# An antibody Fv against an archaeal DUF4258 protein

The target was a DUF4258 domain-containing protein from a Candidatus Woesearchaeota archaeon, possibly a single domain of it. Its site combined helical residues with neighbouring strands and loops.

Target sequence: MNEIHFEVTSKLDKRVYVTKSRWELIIKTKHLEMEGKEKEVKGTLTNPDEIRQSVSDDSVYLYYKNYGRLLVSVVVKHKNGDGFIITAYYTDRIKEGKQFYKAK

The binder was an antibody Fv with a heavy chain (HC) and a light chain (LC), each numbered sequentially.

Starting design: VH: EVQLQQSGTVLARPGTSVKMSCKASGYTKKTSEWHWVKQRPGQGLEWIGSIPDLRQDTNYKQKFKGKAKLTAVTSASTAYMEVNSLTNEDSAVYYCTRDDETDAYGYWGQGTLVTVSA VL: DIQMTQTTSSLSASLGDRVTIGCRASQDIDFFTNWYQQKPDGAVRLLIYYLFFSLSGVPSRFSGSGSGTHFSLTISNLEQEDIGTYFCHQENYNPQTFGSGTKLEIK

Predicted starting complex, target first:
């Protein structure tokens, strides 16, 4: 149940991971479009175009990367250095929040 | 910010159907889902099912398959639930909710009371 | 289906008390447990998401804890406005399930 599906070091130099059970929820139930998109999620975490801090919880960060017509958003909770992926999805806009990082 | 407004109280006869609505305002476009929750008088909350914005693939708790029908009009930020073949067991408050940015149920409607009586 | 069990159906406490409401899952649900408050008028709001994270605007006297199969919501320094029914919820597996609720009353 707590087995890691994948992990990367994010742009914020933090270990970010997702469990197999959480990834299955994302791709089979919440955001079916993310099935098979591990590479894009990893790329969004390592080379984002923008990172925003959530206005609802200041330990939650939204990593965004443009992939043509849509962006990938990867929502991460950072706790004590590590981060875990809460969810990931395609979106057409960046959510309002404090800009924490923006690529040139 | 995001507010969910549900349709008004329904008084219905057994054997009929009811269709209720839930409209979101203040919504920032993203992939999200609508969820519906039933609460009978004096009882707890029971998940009925979900419908995503970008696809019409519904997910139902088994007991509600064929009993409830979820639909959504994404361009109008409105979700609907139809409950058919009404019985006294269907008398309840029905809530709609939406996932927030973390996929938690951060937004709740005020509930729609459905009363089924002969 | 995963059962979420709240063995305490009602609880009476005094203003200023520290109250803990428990919830047990029938199997490991990781940390994907949420807590909701339902006010007497029926209004429902999310308090704690994913075990211990509070939404902005939720008073700091609300906190969550637990792991795996055992979870709790703690309300410190109880206030009159805290009356209502509290539900735990798992969203790690479909069908999603709620606890039966714990009604909190002020003596």
């Amino acid at each position: 149940m707590n087995e890691i599906h994948f992990e990367v070091t994010s742009k914020l130099d933090k270990r970010v991971y997702v469990t197999k059970s959480r990834w299955e929820l994302i791709i089979k139930t919440k955001h079916l479009e993310m099935e098979g998109k591990e590479k894009e999620v990893k790329g969004t975490l390592t080379n984002p175009d923008e990172i925003r801090q959530s206005v609802s919880d200041d330990s939650v960060y939204l990593y965004y990367k443009n992939y043509g017509r849509l962006l990938v958003s990867v929502v991460v909770k950072h706790k004590n250095g590590d981060g875990f992926i809460i969810t990931a999805y395609y979106t057409d806009r960046i959510k309002e929040g404090k800009q924490f990082y923006k690529a040139k | 910010e995001v507010q969910l407004q549900q349709s008004g109280t329904v008084l219905a006869r057994p054997g009929t159907s009811v269709k209720m609505s839930c409209k979101a305002s203040g919504y920032t476009k993203k992939t999200s889902e609508w969820h519906w929750v039933k609460q009978r008088p004096g009882q707890g909350l029971e998940w009925i099912g979900s419908i995503p914005d970008l696809r019409q693939d519904t997910n139902y708790k088994q007991k509600f398959k064929g009993k409830a029908k979820l639909t959504a009009v994404t361009s109008a930020s409105t979700a609907y639930m139809e409950v058919n073949s009404l019985t006294n067991e269907d008398s309840a408050v029905y809530y709609c909710t939406r996932d927030d940015e973390t996929d938690a149920y951060g937004y709740w409607g005020q509930g729609t009371l459905v009363t089924v009586s002969a | 289906d995963i059962q979420m069990t709240q063995t305490t159906s009602s609880l009476s406490a005094s203003l200023g008390d520290r109250v803990t409401i428990g919830c047990r899952a029938s199997q490991d649900i990781d940390f994907f447990t949420n807590w909701y408050q339902q006010k007497p008028d029926g209004a429902v709001r999310l308090l704690i998401y994913y075990l211990f994270f509070s939404l902005s605007g939720v008073p700091s006297r609300f906190s969550g804890s637990g792991s795996g199969t055992h979870f709790s919501l703690t309300i410190s320094n109880l206030e009159q406005e805290d009356i209502g029914t509290y539900f735990c919820h798992q969203e790690n597996y479909n069908p999603q399930t709620f606890g039966s609720g714990t009604k909190l009353e002020i003596k």

All structures and outcomes here came from computation, not experiment. The starting design could not be placed reliably on the target.

## The heavy-chain loops and CDR-L3

Round 1 paired HC D57->L in CDR-H2 with HC D103->E in CDR-H3, and the prediction made the binder no better or worse at holding the target. One mutation removed a charge and the other lengthened an acid, but the pose stayed uncertain. Neither was kept.

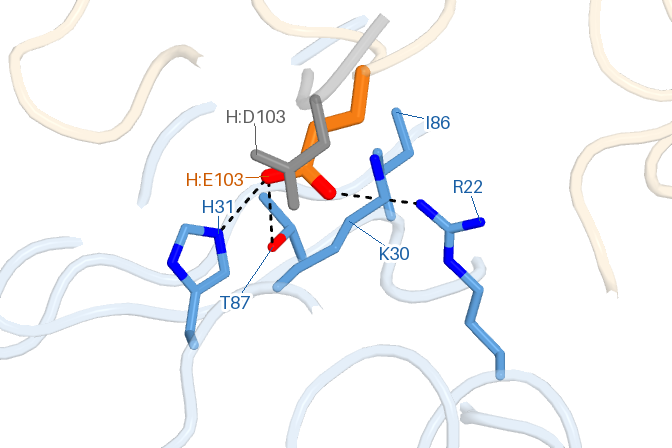
HC D103->E near target K30, H31 and T87, with the old side chain gray, the new one orange and target residues blue. Only one of the repeated predictions is pictured each time, with dashes for its possible hydrogen bonds; some don't hold up in repeat predictions, and the text doesn't count them.

Round 2 combined HC E101->T in CDR-H3 with LC Y93->D in CDR-L3, and the target was expected to be held about equally tightly. Removing an acid from one loop and adding one to another produced no dependable pose, so both were dropped.

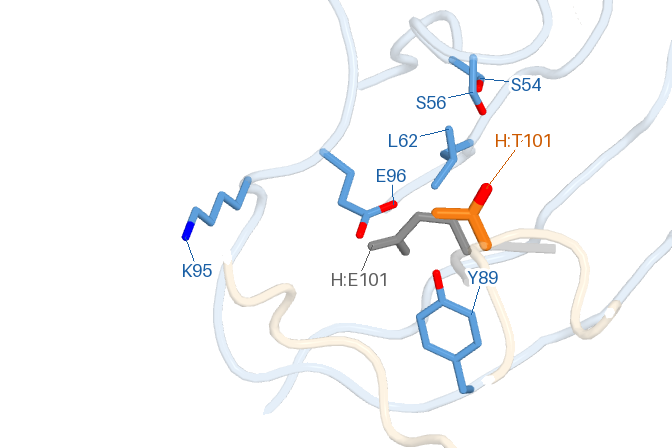
HC E101->T near target L62, Y89 and K95.

In round 3, with HC D103->N and HC Y105->N, predicted binding strength shrank. CDR-H3 lost a charge and an aromatic ring, but no trustworthy contacts showed which mattered. The pair was discarded.

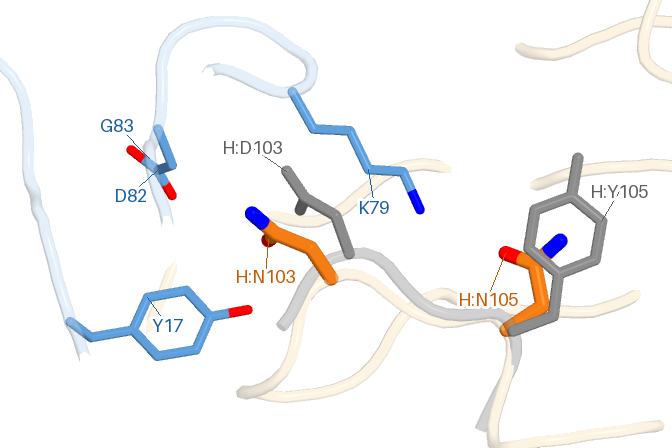
HC D103->N and HC Y105->N with target Y17, K79 and D82, the old binder laid onto the new pose.

Against the starting design, round 4's HC E101->W and HC D103->N likely lost on predicted binding. This rejected pair neutralized two CDR-H3 acids. Sharing HC D103->N with round 3 made that mutation a suspect, though it was never tried alone and the pose remained unresolved.

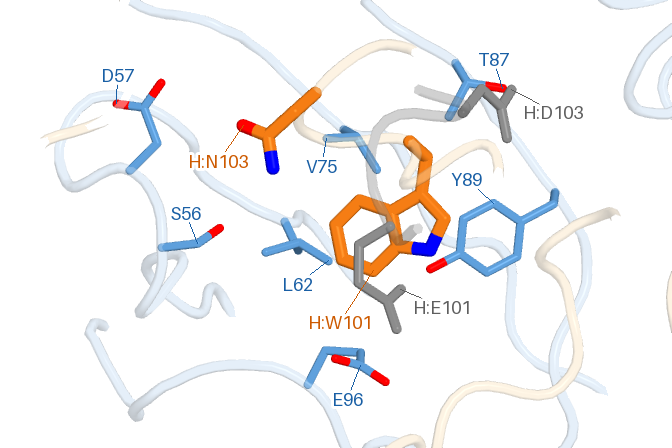
HC E101->W and HC D103->N near target D57, T87 and Y89.

Round 5 tested HC T31->K in CDR-H1, and the computed verdict was inconsequential. The long, positive side chain did not settle the binder on the target, and threonine stayed.

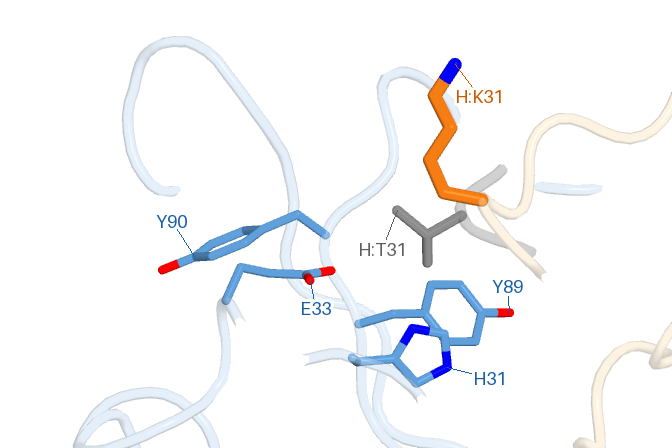
HC T31->K near target H31, E33 and Y89.

According to the prediction, round 6's LC Y93->H and LC N94->L made the binder better at holding the target. The pair became the best design so far, now with a credible pose. Neither new CDR-L3 residue touched the target consistently, so direct contacts did not explain the gain.

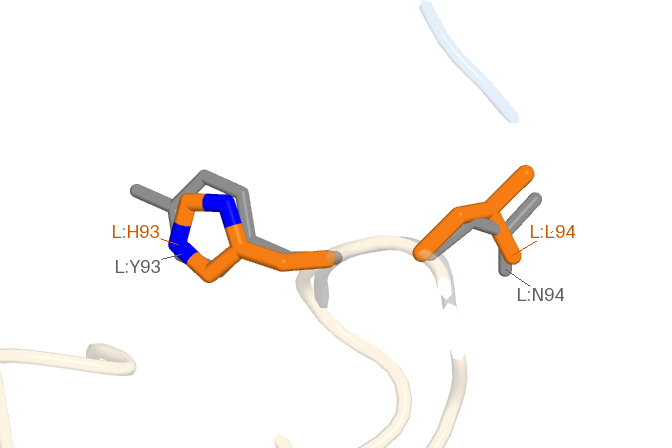
LC Y93->H and LC N94->L, the old binder laid onto the new pose, with no target residue close enough to draw.

## CDR-H3 and CDR-L2

With round 7's HC D103->Y and LC Y50->G, the target was expected to be held far more weakly. HC D103 had lain against target K30 and T87 and hydrogen-bonded to target H31 and T87, while LC Y50 in CDR-L2 had rested on target R22. The variant no longer had a reliable pose and was dropped. Either the bulky ring replacing the acid or the ring lost to glycine could have been responsible.

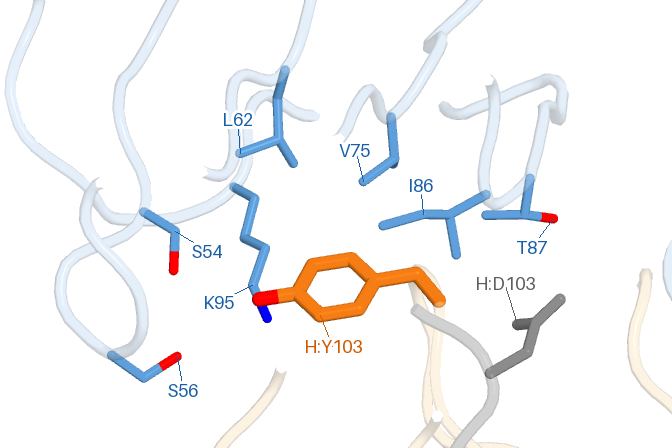
HC D103->Y near target V75, I86 and T87.

For round 8's HC D103->I variant, predicted binding weakened, and the pose again became uncertain. This mutation came alone, so it isolated the position. Isoleucine's side chain cannot hydrogen-bond to target H31 or T87, which probably explained the loss. A need for an acid here would also fit the earlier results with glutamate, asparagine and tyrosine, although those had partners. Aspartate stayed.

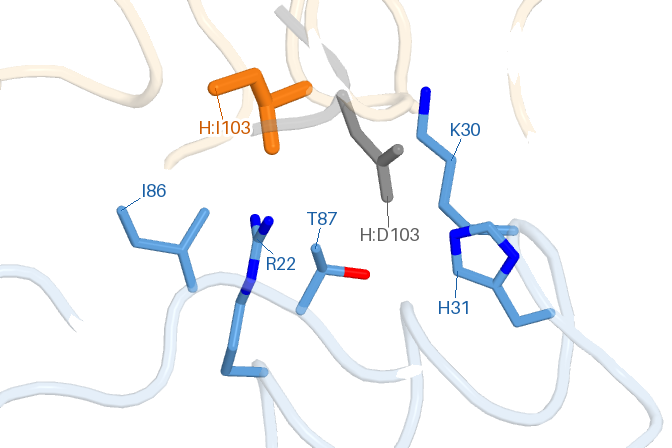
HC D103->I near target K30, H31 and T87, the variant laid onto the earlier design's pose.

Against the best design so far, round 9's HC T102->I won on predicted binding by a wide margin and was carried forward. Threonine had touched target V60 and I86, whereas isoleucine sat against target V60 and V75. Removing a hydroxyl from these greasy surroundings plausibly outweighed the contacts lost between HC T28 and target K95 and between HC D103 and target K30.

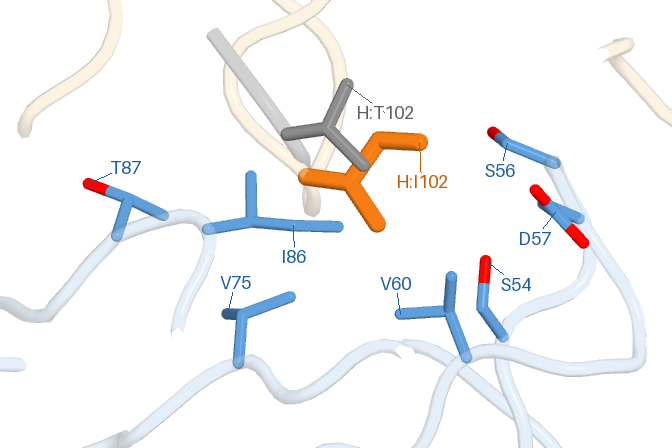
HC T102->I near target V60, V75 and I86.

## The loops around the target's helical residues

Round 10 joined HC E33->P in CDR-H1 with LC N92->T in CDR-L3, and the computed verdict was beneficial. Both were kept. HC E33 had only grazed target T29 and K30, whereas proline nestled against target K30 and H31. LC N92 had brushed target L25, whereas threonine made backbone-mediated hydrogen bonds with target S21 and R22. The pose shifted, bringing HC W47, S50 and P52 onto target T29. The gain may have come from this reseating, and neither mutation could be credited alone.

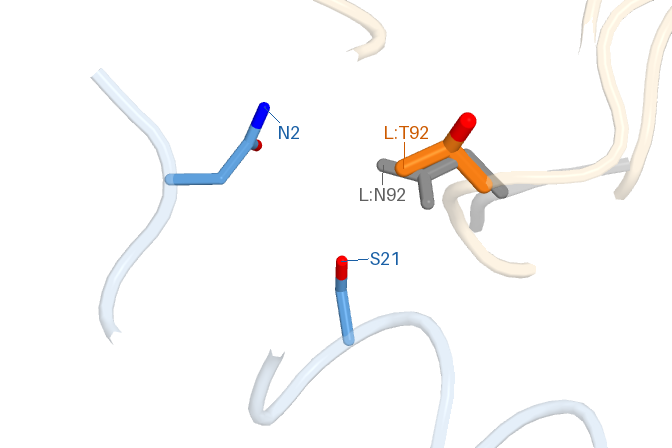
LC N92->T near target N2 and S21, the old binder laid onto the new pose.

According to the prediction, round 11's HC H35->Y and LC F53->W made the binder much worse at holding the target. Tyrosine hydrogen-bonded to target K30, where histidine had only skimmed target T29 and K30. In CDR-L2, tryptophan kept phenylalanine's contact with target K77 but lost target D57. HC P52 gained target L32 and LC Y50 bonded to target R22, yet HC P33 left target H31, and HC W47 and S50 left target T29. The larger rings may have disturbed a close fit, and both were rejected.

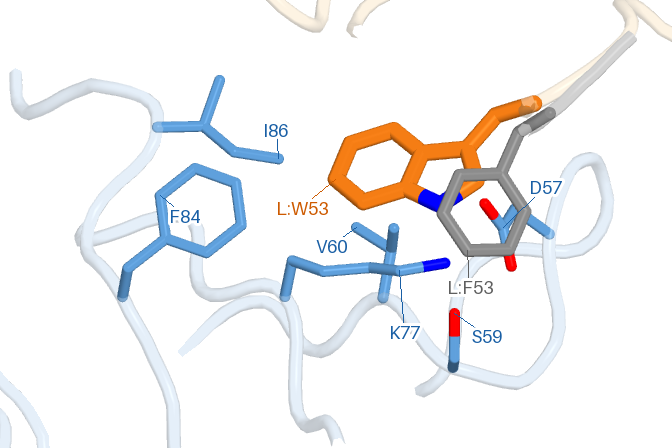
LC F53->W near target D57, K77 and F84.

With round 12's LC E91->D in CDR-L3, the target was expected to be held more weakly. The backbone hydrogen bond to target R22 survived, but the salt bridge moved from target K30 to R22, probably because aspartate is a carbon shorter. LC Y50 gained contacts with target R22 and F84, while LC F32 lost target R22 and I86 and LC F53 lost target D57. Reach seemed to matter as well as charge, and glutamate stayed.

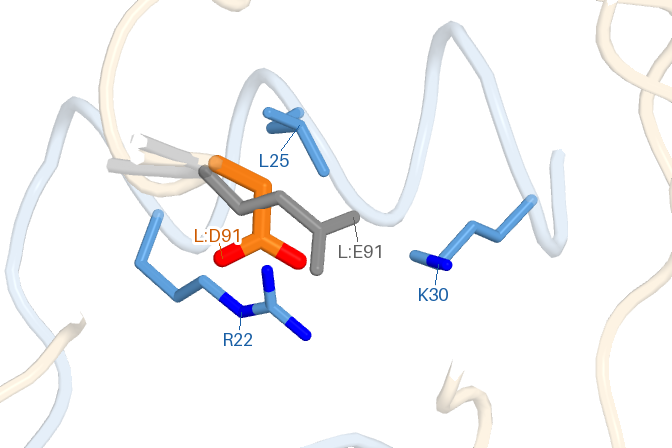
LC E91->D near target R22, L25 and K30.

For round 13's LC F31->W and LC T92->W variant, predicted binding fell sharply. In CDR-L1, phenylalanine had lain against target K79 and F84, but tryptophan found no lasting partner. At LC 92, the hydrogen bonds to target S21 and R22 gave way to simple contact with S21. HC E101 gained a backbone hydrogen bond to target Y89, but the same HC contacts with target T29 and H31 vanished as in round 11. Excess bulk was again a plausible cause, and the pair was discarded.

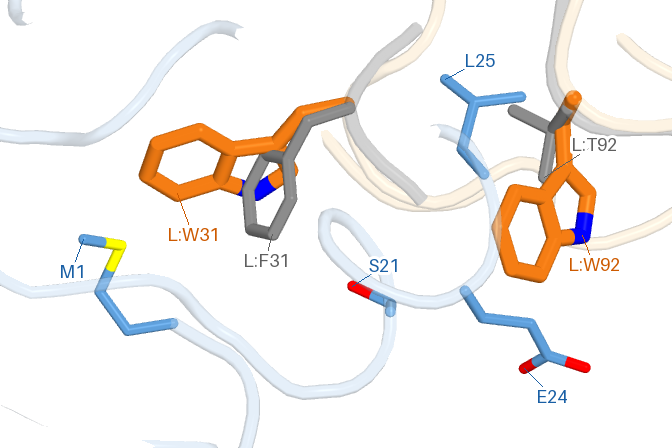
LC F31->W and LC T92->W with target M1, S21 and L25, the old binder laid onto the new pose.

Against the best design so far, round 14's LC T92->E likely won on predicted binding, and it was adopted. Glutamate preserved the backbone pairing with target R22, lay along target S21 and R22, and hydrogen-bonded to target N2, T19 and S21. Its flexible carboxylate apparently reached polar partners that threonine could not, although LC D28 lost a hydrogen bond to target N2.

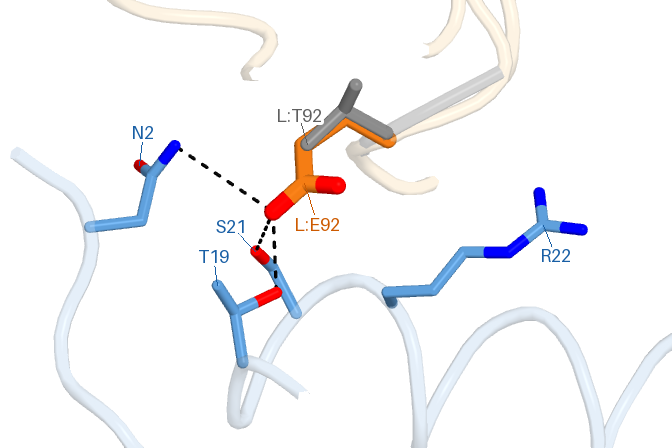
LC T92->E near target N2, T19, S21 and R22.

Round 15 tried HC P52->L with HC D53->Y in CDR-H2, and the computed verdict was neutral. Leucine kept proline's contacts with target T29, K30 and L32. Tyrosine gave up aspartate's backbone pairing with target K30 and its hydrogen bond to target H31, and HC L54 left target E33. The contacts did not explain why these losses cost so little. Neither mutation was kept.

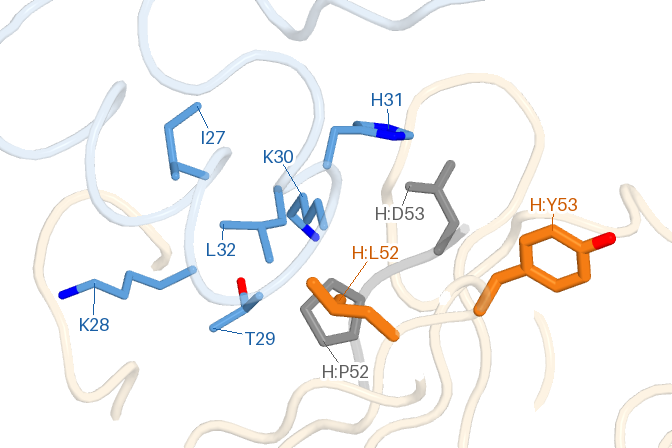
HC P52->L and HC D53->Y near target T29, K30, H31 and L32.

## What this target wants

The overall best came from round 14 and carried HC E33->P, HC T102->I, LC N92->E, LC Y93->H and LC N94->L. It had a confidently modelled interface and was predicted to bind far better than the start.

Final design: VH: EVQLQQSGTVLARPGTSVKMSCKASGYTKKTSPWHWVKQRPGQGLEWIGSIPDLRQDTNYKQKFKGKAKLTAVTSASTAYMEVNSLTNEDSAVYYCTRDDEIDAYGYWGQGTLVTVSA VL: DIQMTQTTSSLSASLGDRVTIGCRASQDIDFFTNWYQQKPDGAVRLLIYYLFFSLSGVPSRFSGSGSGTHFSLTISNLEQEDIGTYFCHQEEHLPQTFGSGTKLEIK

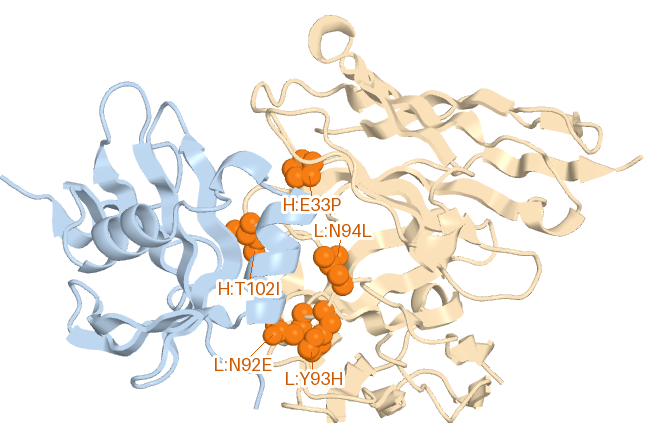
The whole final complex, target pale blue and binder pale orange, with side chains that differ from the start as orange spheres.

The predictions favored acids around target K30 and H31. In the final model, HC D99 and LC E91 formed salt bridges with target K30, and HC D103 hydrogen-bonded to target H31 and T87. Glutamate also suited LC 92, facing target N2, T19 and S21.

Around this polar core, the favored design used hydrophobic contacts. HC P33 met target K30, HC W47 and P52 covered target T29, LC L94 lay against target L25, and LC F31, F32 and Y50 shared target F84 and I86. Isoleucine at HC 102 brought a large predicted gain, although its contacts with target V60 and V75 were not evident in the final pose.

The predictions argued against a hydrophobe at HC 103 and a shorter acid at LC 91. Less certainly, since these came in pairs, they disfavored larger rings at HC 35 and LC 31, 53 and 92.